# Substitutions in a nanobody directed at a barstar domain protein

The target is a barstar (barnase inhibitor) domain-containing protein from Enterococcaceae.

Target sequence: MKNQIKRISLQEESKIKSELRIEGYFVTEINATALTDDKTYLAEMKRAFEYNGNIENFNWLDDVMTDLYWLKNDKGYILFINNAQSIVYPYPENAPNNFSRVLFWMEFWEEEVENVVMGGKKKKFDVYLVY

Starting nanobody, numbered sequentially along the chain: QVQLVESGGGLVQAGGSLRLSCAASGFNFSRIDAHWYRQAPGKEREWVAAIDAERDTTHYADSVKGRFTISRDNAKNTVYLQMNSLKPEDTAVYYCNVWEITDDGIINIYWGQGTQVTVSS

Predicted structure:
Amino acid sequence: MKNQIKRISLQEESKIKSELRIEGYFVTEINATALTDDKTYLAEMKRAFEYNGNIENFNWLDDVMTDLYWLKNDKGYILFINNAQSIVYPYPENAPNNFSRVLFWMEFWEEEVENVVMGGKKKKFDVYLVY
Amino acid sequence: QVQLVESGGGLVQAGGSLRLSCAASGFNFSRIDAHWYRQAPGKEREWVAAIDAERDTTHYADSVKGRFTISRDNAKNTVYLQMNSLKPEDTAVYYCNVWEITDDGIINIYWGQGTQVTVSS
């Protein structure tokens, strides 16, 4: 299994989302233009992945994103990032941290989960950058 | 085979200039987005500048705007970072980072080995 980032057009998005939902993946989305600082980034990821607790920093967010047990999904997770040009290029001082966190979560579910979690199972974590 | 090689680092006095180069081989150069990152000792790696697949679109971190210029030469498969008005705070290892977009839209991300820049006061 190899987790991937894929660039797609807005025109393709609806069909791909529908197909992935039919296949049984957890499909969610964020709007990159809403990510204006650390606080909004944390809030958007919390909302998108349906986490009900507090997240006060990026280390805590990483713990949440490498868990996801409350989603009860055996196949995996698909994140659509709308207006993706805003997350790939810097928005204020947080841009590099924002995207490298996503890369870390993708790598965790692709490989590292089996090394660090007893009984851990690899899952898909794909990212679609919508332009 | 894919390869990124940075060069141009060195020791320079504050107020001086350096030009970094990133020679990128094994890529379709018209399909890459290029970035410069830097990492100072004991700090997280931070993004510095980007140039997308279209030559005209460049982006900069606030800390380097007006002082640094990213550019590329497609004939030489090389990305540049011109660094002017250097400050001791710019001291770091500078890394080239390339995003390759394949025909089917997959993004592959590659890192260079880094080149040291030291700015003395």
């Amino acid at each position: 299994m190899k987790n991937q980032i894929k660039r797609i057009s807005l025109q393709e998005e609806s069909k791909i989302k529908s197909e992935l939902r039919i296949e049984g993946y957890f499909v969610t989305e964020i709007n990159a233009t809403a990510l204006t600082d650390d606080k909004t980034y944390l809030a958007e990821m919390k909302r998108a992945f349906e986490y009900n607790g507090n997240i006060e920093n990026f280390n805590w967010l990483d713990d949440v994103m490498t868990d996801l047990y409350w989603l009860k999904n055996d196949k995996g997770y698909i994140l659509f990032i709308n207006n993706a040009q805003s997350i790939v290029y810097p928005y204020p001082e947080n841009a590099p941290n924002n995207f490298s966190r996503v890369l870390f979560w993708m790598e965790f579910w692709e490989e590292e989960v089996e090394n660090v979690v007893m009984g851990g199972k690899k899952k898909k974590f794909d990212v679609y950058l919508v332009y | 085979q894919v390869q990124l090689v940075e060069s141009g680092g060195g020791l320079v006095q504050a107020g001086g200039s350096l030009r970094l180069s990133c020679a990128a081989s094994g890529f379709n150069f018209s399909r890459i987005d290029a970035h410069w990152y830097r990492q100072a000792p004991g700090k997280e790696r931070e993004w510095v500048a980007a140039i997308d697949a279209e030559r005209d679109t460049t982006h900069y971190a606030d800390s380097v705007k007006g002082r640094f210029t990213i550019s590329r030469d497609n004939a030489k498969n090389t990305v540049y970072l011109q660094m002017n008005s250097l400050k001791p705070e710019d001291t770091a290892v500078y890394y080239c980072n390339v995003w390759e977009i394949t025909d089917d839209g997959i993004i592959n991300i590659y890192w260079g080995q880094g080149t040291q820049v030291t700015v003395s006061s």

All structures are computed, and whether a substitution strengthens, weakens or preserves binding is likewise a prediction, not a measurement.

## CDR1 and the CDR3 strand

With A34→E in CDR1 and I101→L and D103→E in CDR3, the first mutant likely ranks above the starting nanobody as a binder. L101 lies against target R7, as isoleucine did, while binder positions 34 and 103 make no lasting contact before or after. Binder I109 gains a contact with target I5, which may reflect a closer fit of CDR3, but no single substitution can be credited. All three are carried forward.

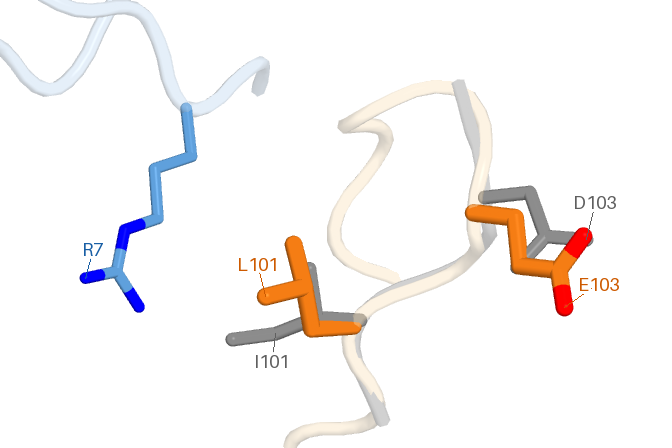
I101→L and D103→E near target R7, with old side chains in gray, new ones in orange and target residues in blue. Dashes in these pictures mark polar contacts in a single prediction; the description keeps to bonds found in a majority of the models.

When D33→H in CDR1 is combined with G105→S and I106→P in CDR3, predicted binding suffers severely. In the best design so far, D33 hydrogen bonds to target Y89, G105 forms a backbone hydrogen bond with target R7, and I106 rests against target K6. The mutant cannot be placed on the target reliably, so its contacts are unknown. Proline often disrupts strand pairing and histidine removes a carboxylate, so either could contribute. The substitutions are discarded.

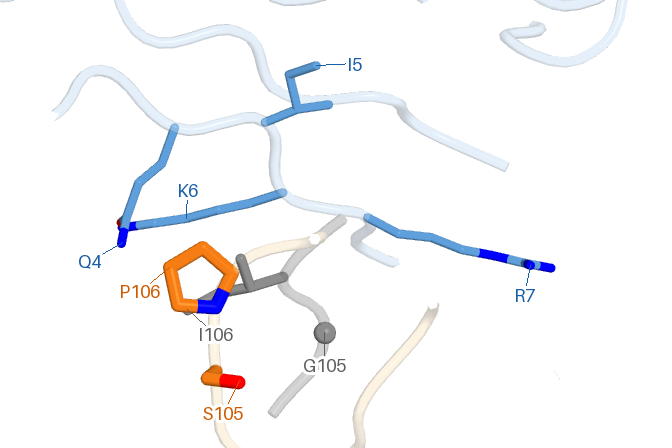
G105→S and I106→P beside target Q4, I5, K6 and R7, with the mutant laid onto the earlier design's pose.

The model suggests that S30→K in CDR1 with G105→D in CDR3 leaves affinity higher than before. D105 keeps the backbone hydrogen bond to target R7, so this pairing does not require glycine. Binder position 30 has no steady contact with either side chain. Elsewhere, binder E54 gains a salt bridge to target R7, and binder W99 reaches target L129. Extra negative charge near the arginine may help, although the two substitutions are not separated. Both are retained.

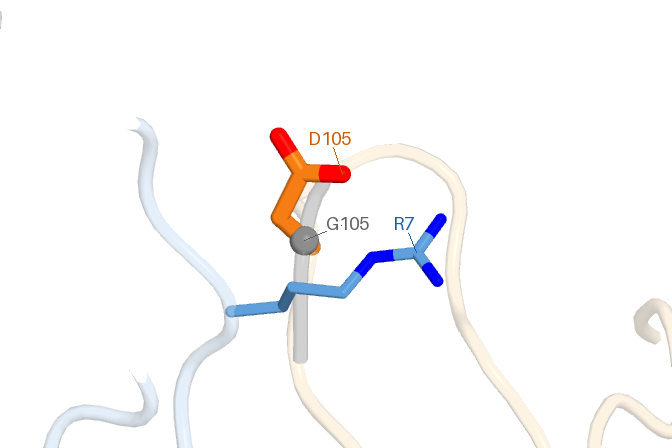
G105→D next to target R7.

## CDR2

In predicted binding, the A53→L mutant is improved. Neither alanine nor leucine holds a contact with the target, and the new interactions arise in the binder's framework: W47 forms a backbone hydrogen bond to target N97, D62 meets target E93, and K65 forms a salt bridge with that glutamate. The effect is presumably indirect, perhaps through the shape of CDR2. This mutant becomes the best design so far.

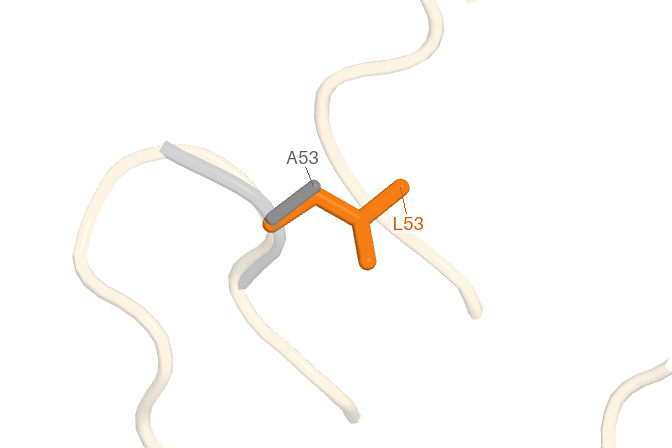
A53→L, with no target residue close enough to be drawn.

Computed binding after D52→L is far worse than that of the best design so far. D52 both hydrogen bonds to target Y89 and lies against it, whereas leucine makes no lasting contact. Binder D33 and H35 also lose their hold on Y89. Leucine is similar in size to aspartate but cannot accept a hydrogen bond, and it appears to unsettle the whole polar site around the tyrosine. D52 stays.

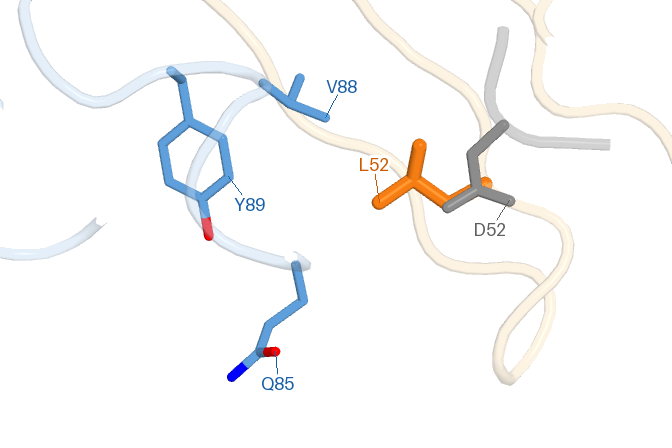
D52→L with target Q85, V88 and Y89.

The mutant carrying R55→I and D56→G should bind about as well as the best design so far. Neither binder position engages the target steadily, before or after. Binder D52 loses its contacts with target Y89 at no evident cost, which suggests that the damage from D52→L involves the wider site and not one hydrogen bond alone. The pair is not adopted.

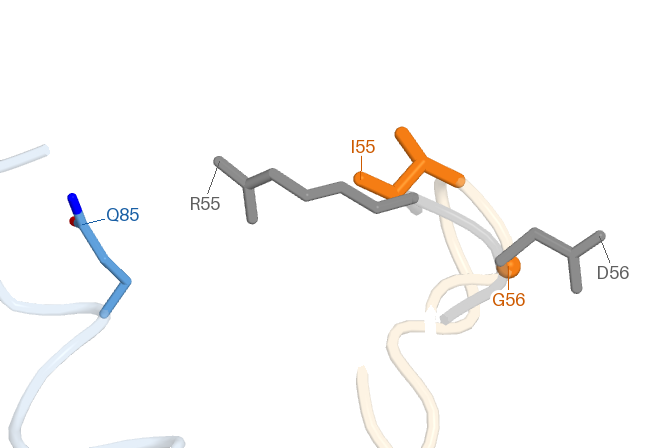
R55→I and D56→G near target Q85.

## Hydrophobic residues of CDR3

With I107→W, the nanobody likely ranks far below the best design so far. Like isoleucine, tryptophan forms a backbone hydrogen bond with target I5 and touches target I5 and R7. The differences lie elsewhere: binder D105 gains a salt bridge to R7, but binder R31 brings a like charge close to it. Binder W47, D52 and K65 also lose their polar bonds to target N97, Y89 and E93, respectively. The bulky indole may shift the whole nanobody, though the contacts only partly explain so large a drop. I107 is kept.

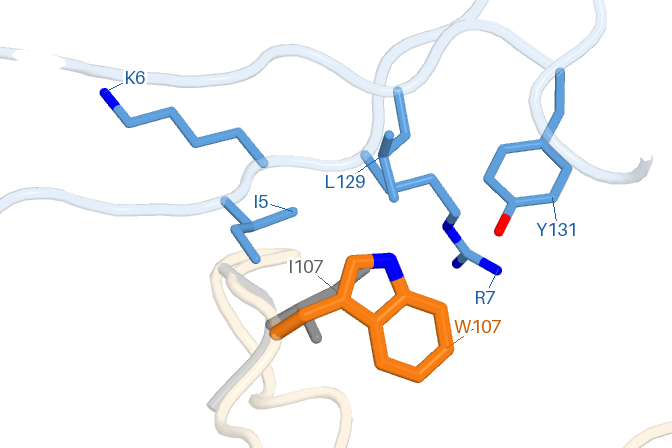
I107→W among target I5, K6, R7, L129 and Y131.

On making W99→Y and I109→T together, modelled binding again suffers heavily. Binder W99 spans target V88, F99 and L129, while tyrosine retains only F99. Binder I109 touches target I5 and L103, while threonine retains only L103. A new contact between binder Y37 and target S100 does not compensate. Both replacements are smaller and more polar, and probably cover this hydrophobic surface less well, although their separate costs are unknown. Neither is carried forward.

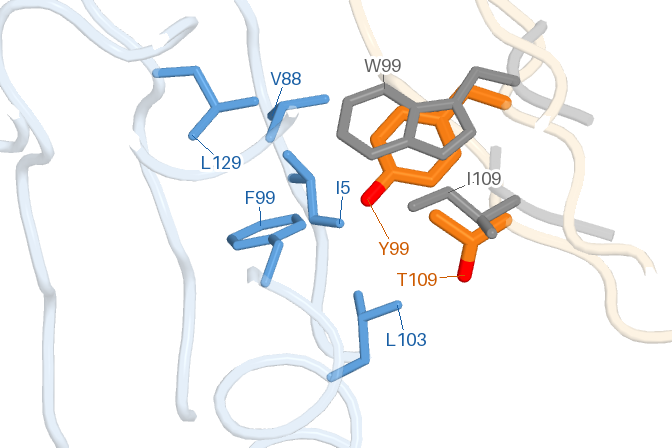
W99→Y and I109→T with target I5, V88, F99, L103 and L129.

## Loop edges and the contact with target R7

The model suggests that R31→I in CDR1 leaves affinity about where it was. Neither side chain has a stable partner on the target. Binder E46 gains a backbone hydrogen bond to target N97, while the salt bridge from binder K65 to target E93 disappears. The position seems tolerant, and the substitution is not taken up.

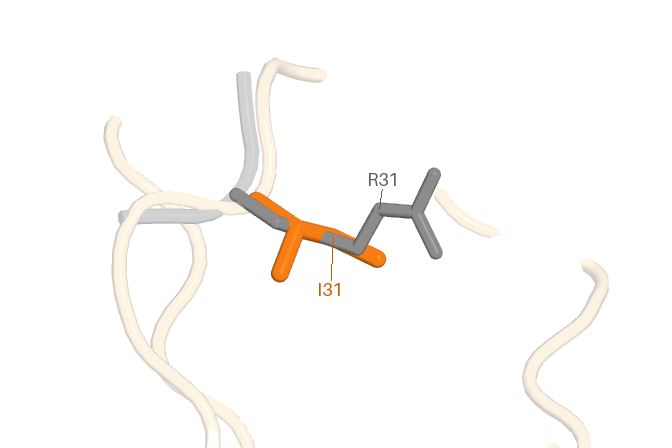
R31→I, with no target residue near enough to be shown.

In predicted binding, the mutant with R55→I and E103→D is essentially unchanged. The second substitution restores the starting residue, and neither binder position holds a contact in either form. Binder W47 loses its hydrogen bond to target N97, and binder D52 no longer lies against target Y89. The result hints that D103→E contributed little to the first mutant. The best design so far stands.

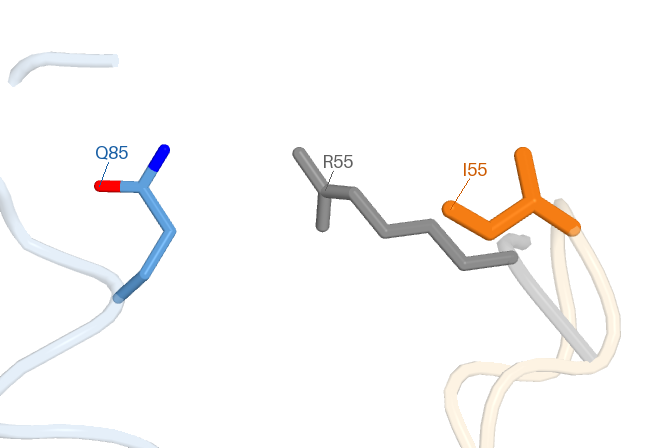
R55→I near target Q85.

Expected binding after L101→N is far worse than that of the best design so far. Leucine lies against target R7, whereas asparagine only grazes it. Although arginine is charged, its side chain has a nonpolar stretch that a hydrophobic partner can cover. Both isoleucine and leucine make this contact, so nonpolar character is probably what the position needs. L101 remains.

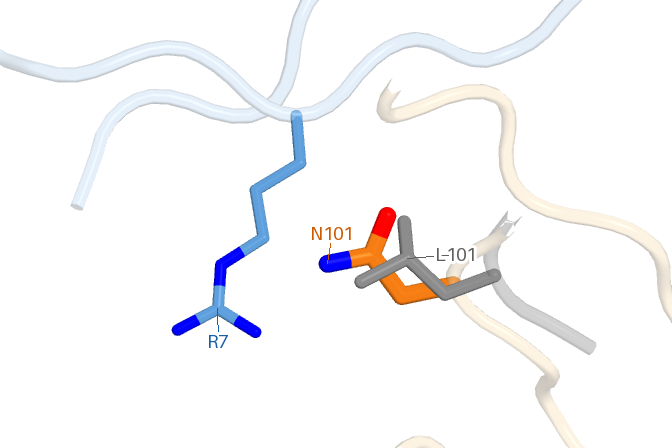
L101→N beside target R7.

The mutant combining R31→I, R55→I and D56→G should bind about as well as the best design so far. None of these binder positions touches the target consistently, with the old residues or the new, and the only gain is a contact between binder Y37 and target S100. Substitutions that appeared neutral earlier thus remain so together, and they are left out.

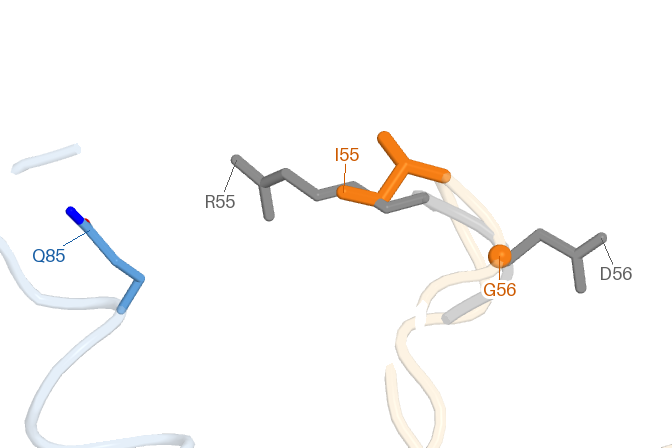
R55→I and D56→G in the triple mutant, near target Q85.

## The target Y89 site and CDR1

With D33→Y, D52→L and I107→T, the nanobody likely ranks far below the best design so far. The substitutions replace both aspartates that hydrogen bond to target Y89, along with the isoleucine that lies against target I5 and R7. No dependable binding arrangement emerges for the mutant. D52→L is highly unfavorable alone and may be enough to explain this, so little can be inferred about the other two. All three are discarded.

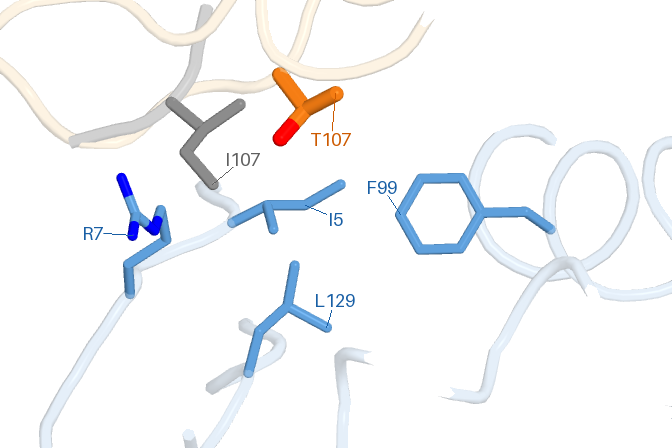
I107→T with target I5, R7, F99 and L129.

With D33→N alone, predicted binding suffers, though less drastically. Aspartate hydrogen bonds to target Y89 and rests against it, while asparagine touches target V88 instead. Binder H35 also loses Y89, and the bonds from binder W47 to target N97 and binder K65 to target E93 disappear. Because the two side chains are nearly the same shape, the charged carboxylate is probably the better partner for the tyrosine. D33 is kept.

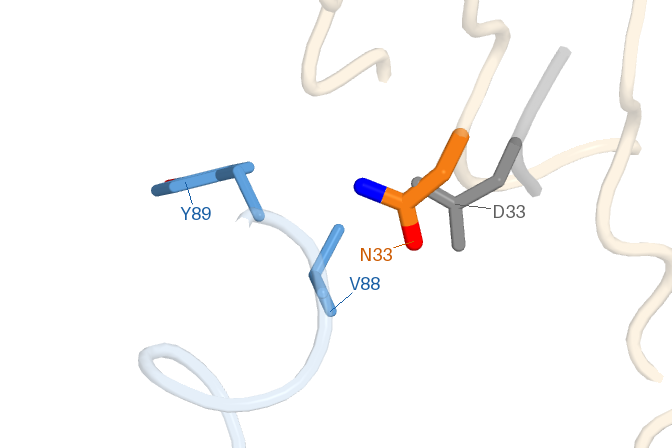
D33→N beside target V88 and Y89.

The model suggests that N28→K in CDR1 leaves affinity roughly where it was. Neither residue makes a lasting contact with the target. The salt bridge from binder K65 to target E93 is lost, again without a clear penalty. The substitution is not adopted.

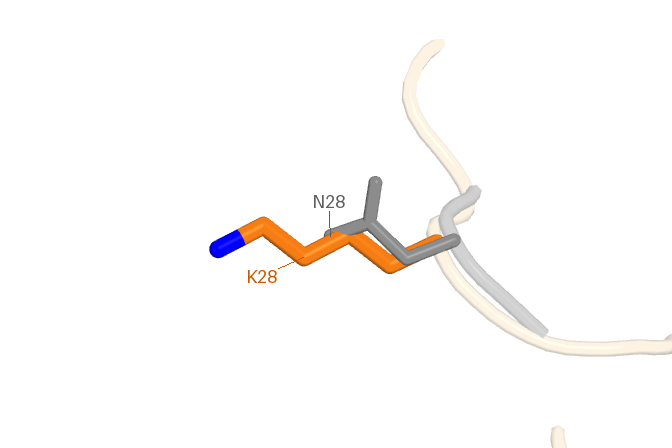
N28→K, with no target residue within drawing range.

## The resulting interface

The best design overall carries S30→K, A34→E, A53→L, I101→L, D103→E and G105→D. It is predicted to bind far better than the starting nanobody, and its interface is modelled with confidence.

Final sequence: QVQLVESGGGLVQAGGSLRLSCAASGFNFKRIDEHWYRQAPGKEREWVAAIDLERDTTHYADSVKGRFTISRDNAKNTVYLQMNSLKPEDTAVYYCNVWELTEDDIINIYWGQGTQVTVSS

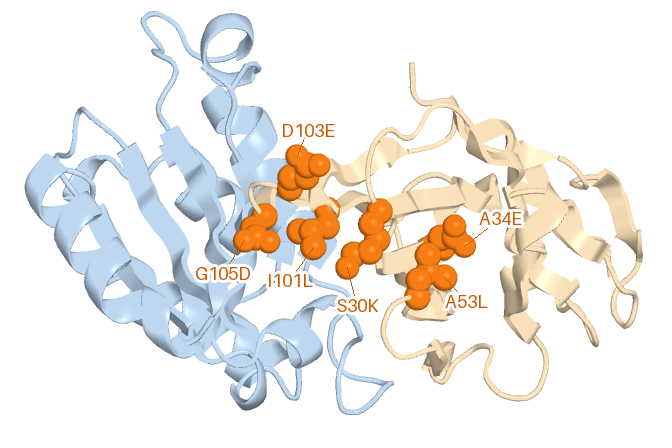
The final complex, with the target in pale blue, the binder in pale orange and side chains that differ from the start as orange spheres.

The predictions favor a CDR3 that pairs with the target's N-terminal strand through backbone hydrogen bonds, from binder D105 to target R7 and from binder I107 to target I5. Target R7 is best served by an aliphatic side chain at binder position 101, with an acidic partner such as binder E54 nearby. Binder W99 and I109 supply hydrophobic cover for target V88, F99, L129, I5 and L103. Target Y89 favors aspartates at binder positions 33 and 52, within a site lined by binder H35, A50 and H59.

Leucine at binder position 53 is favored despite making no direct contact. Binder positions 28, 31, 55, 56 and 103 tolerate the changes tried, and the salt bridge to target E93 appears dispensable. The predictions argue against replacing either aspartate at the Y89 site, placing a polar residue at binder position 101, enlarging I107 to tryptophan, or making W99 and I109 smaller and more polar together.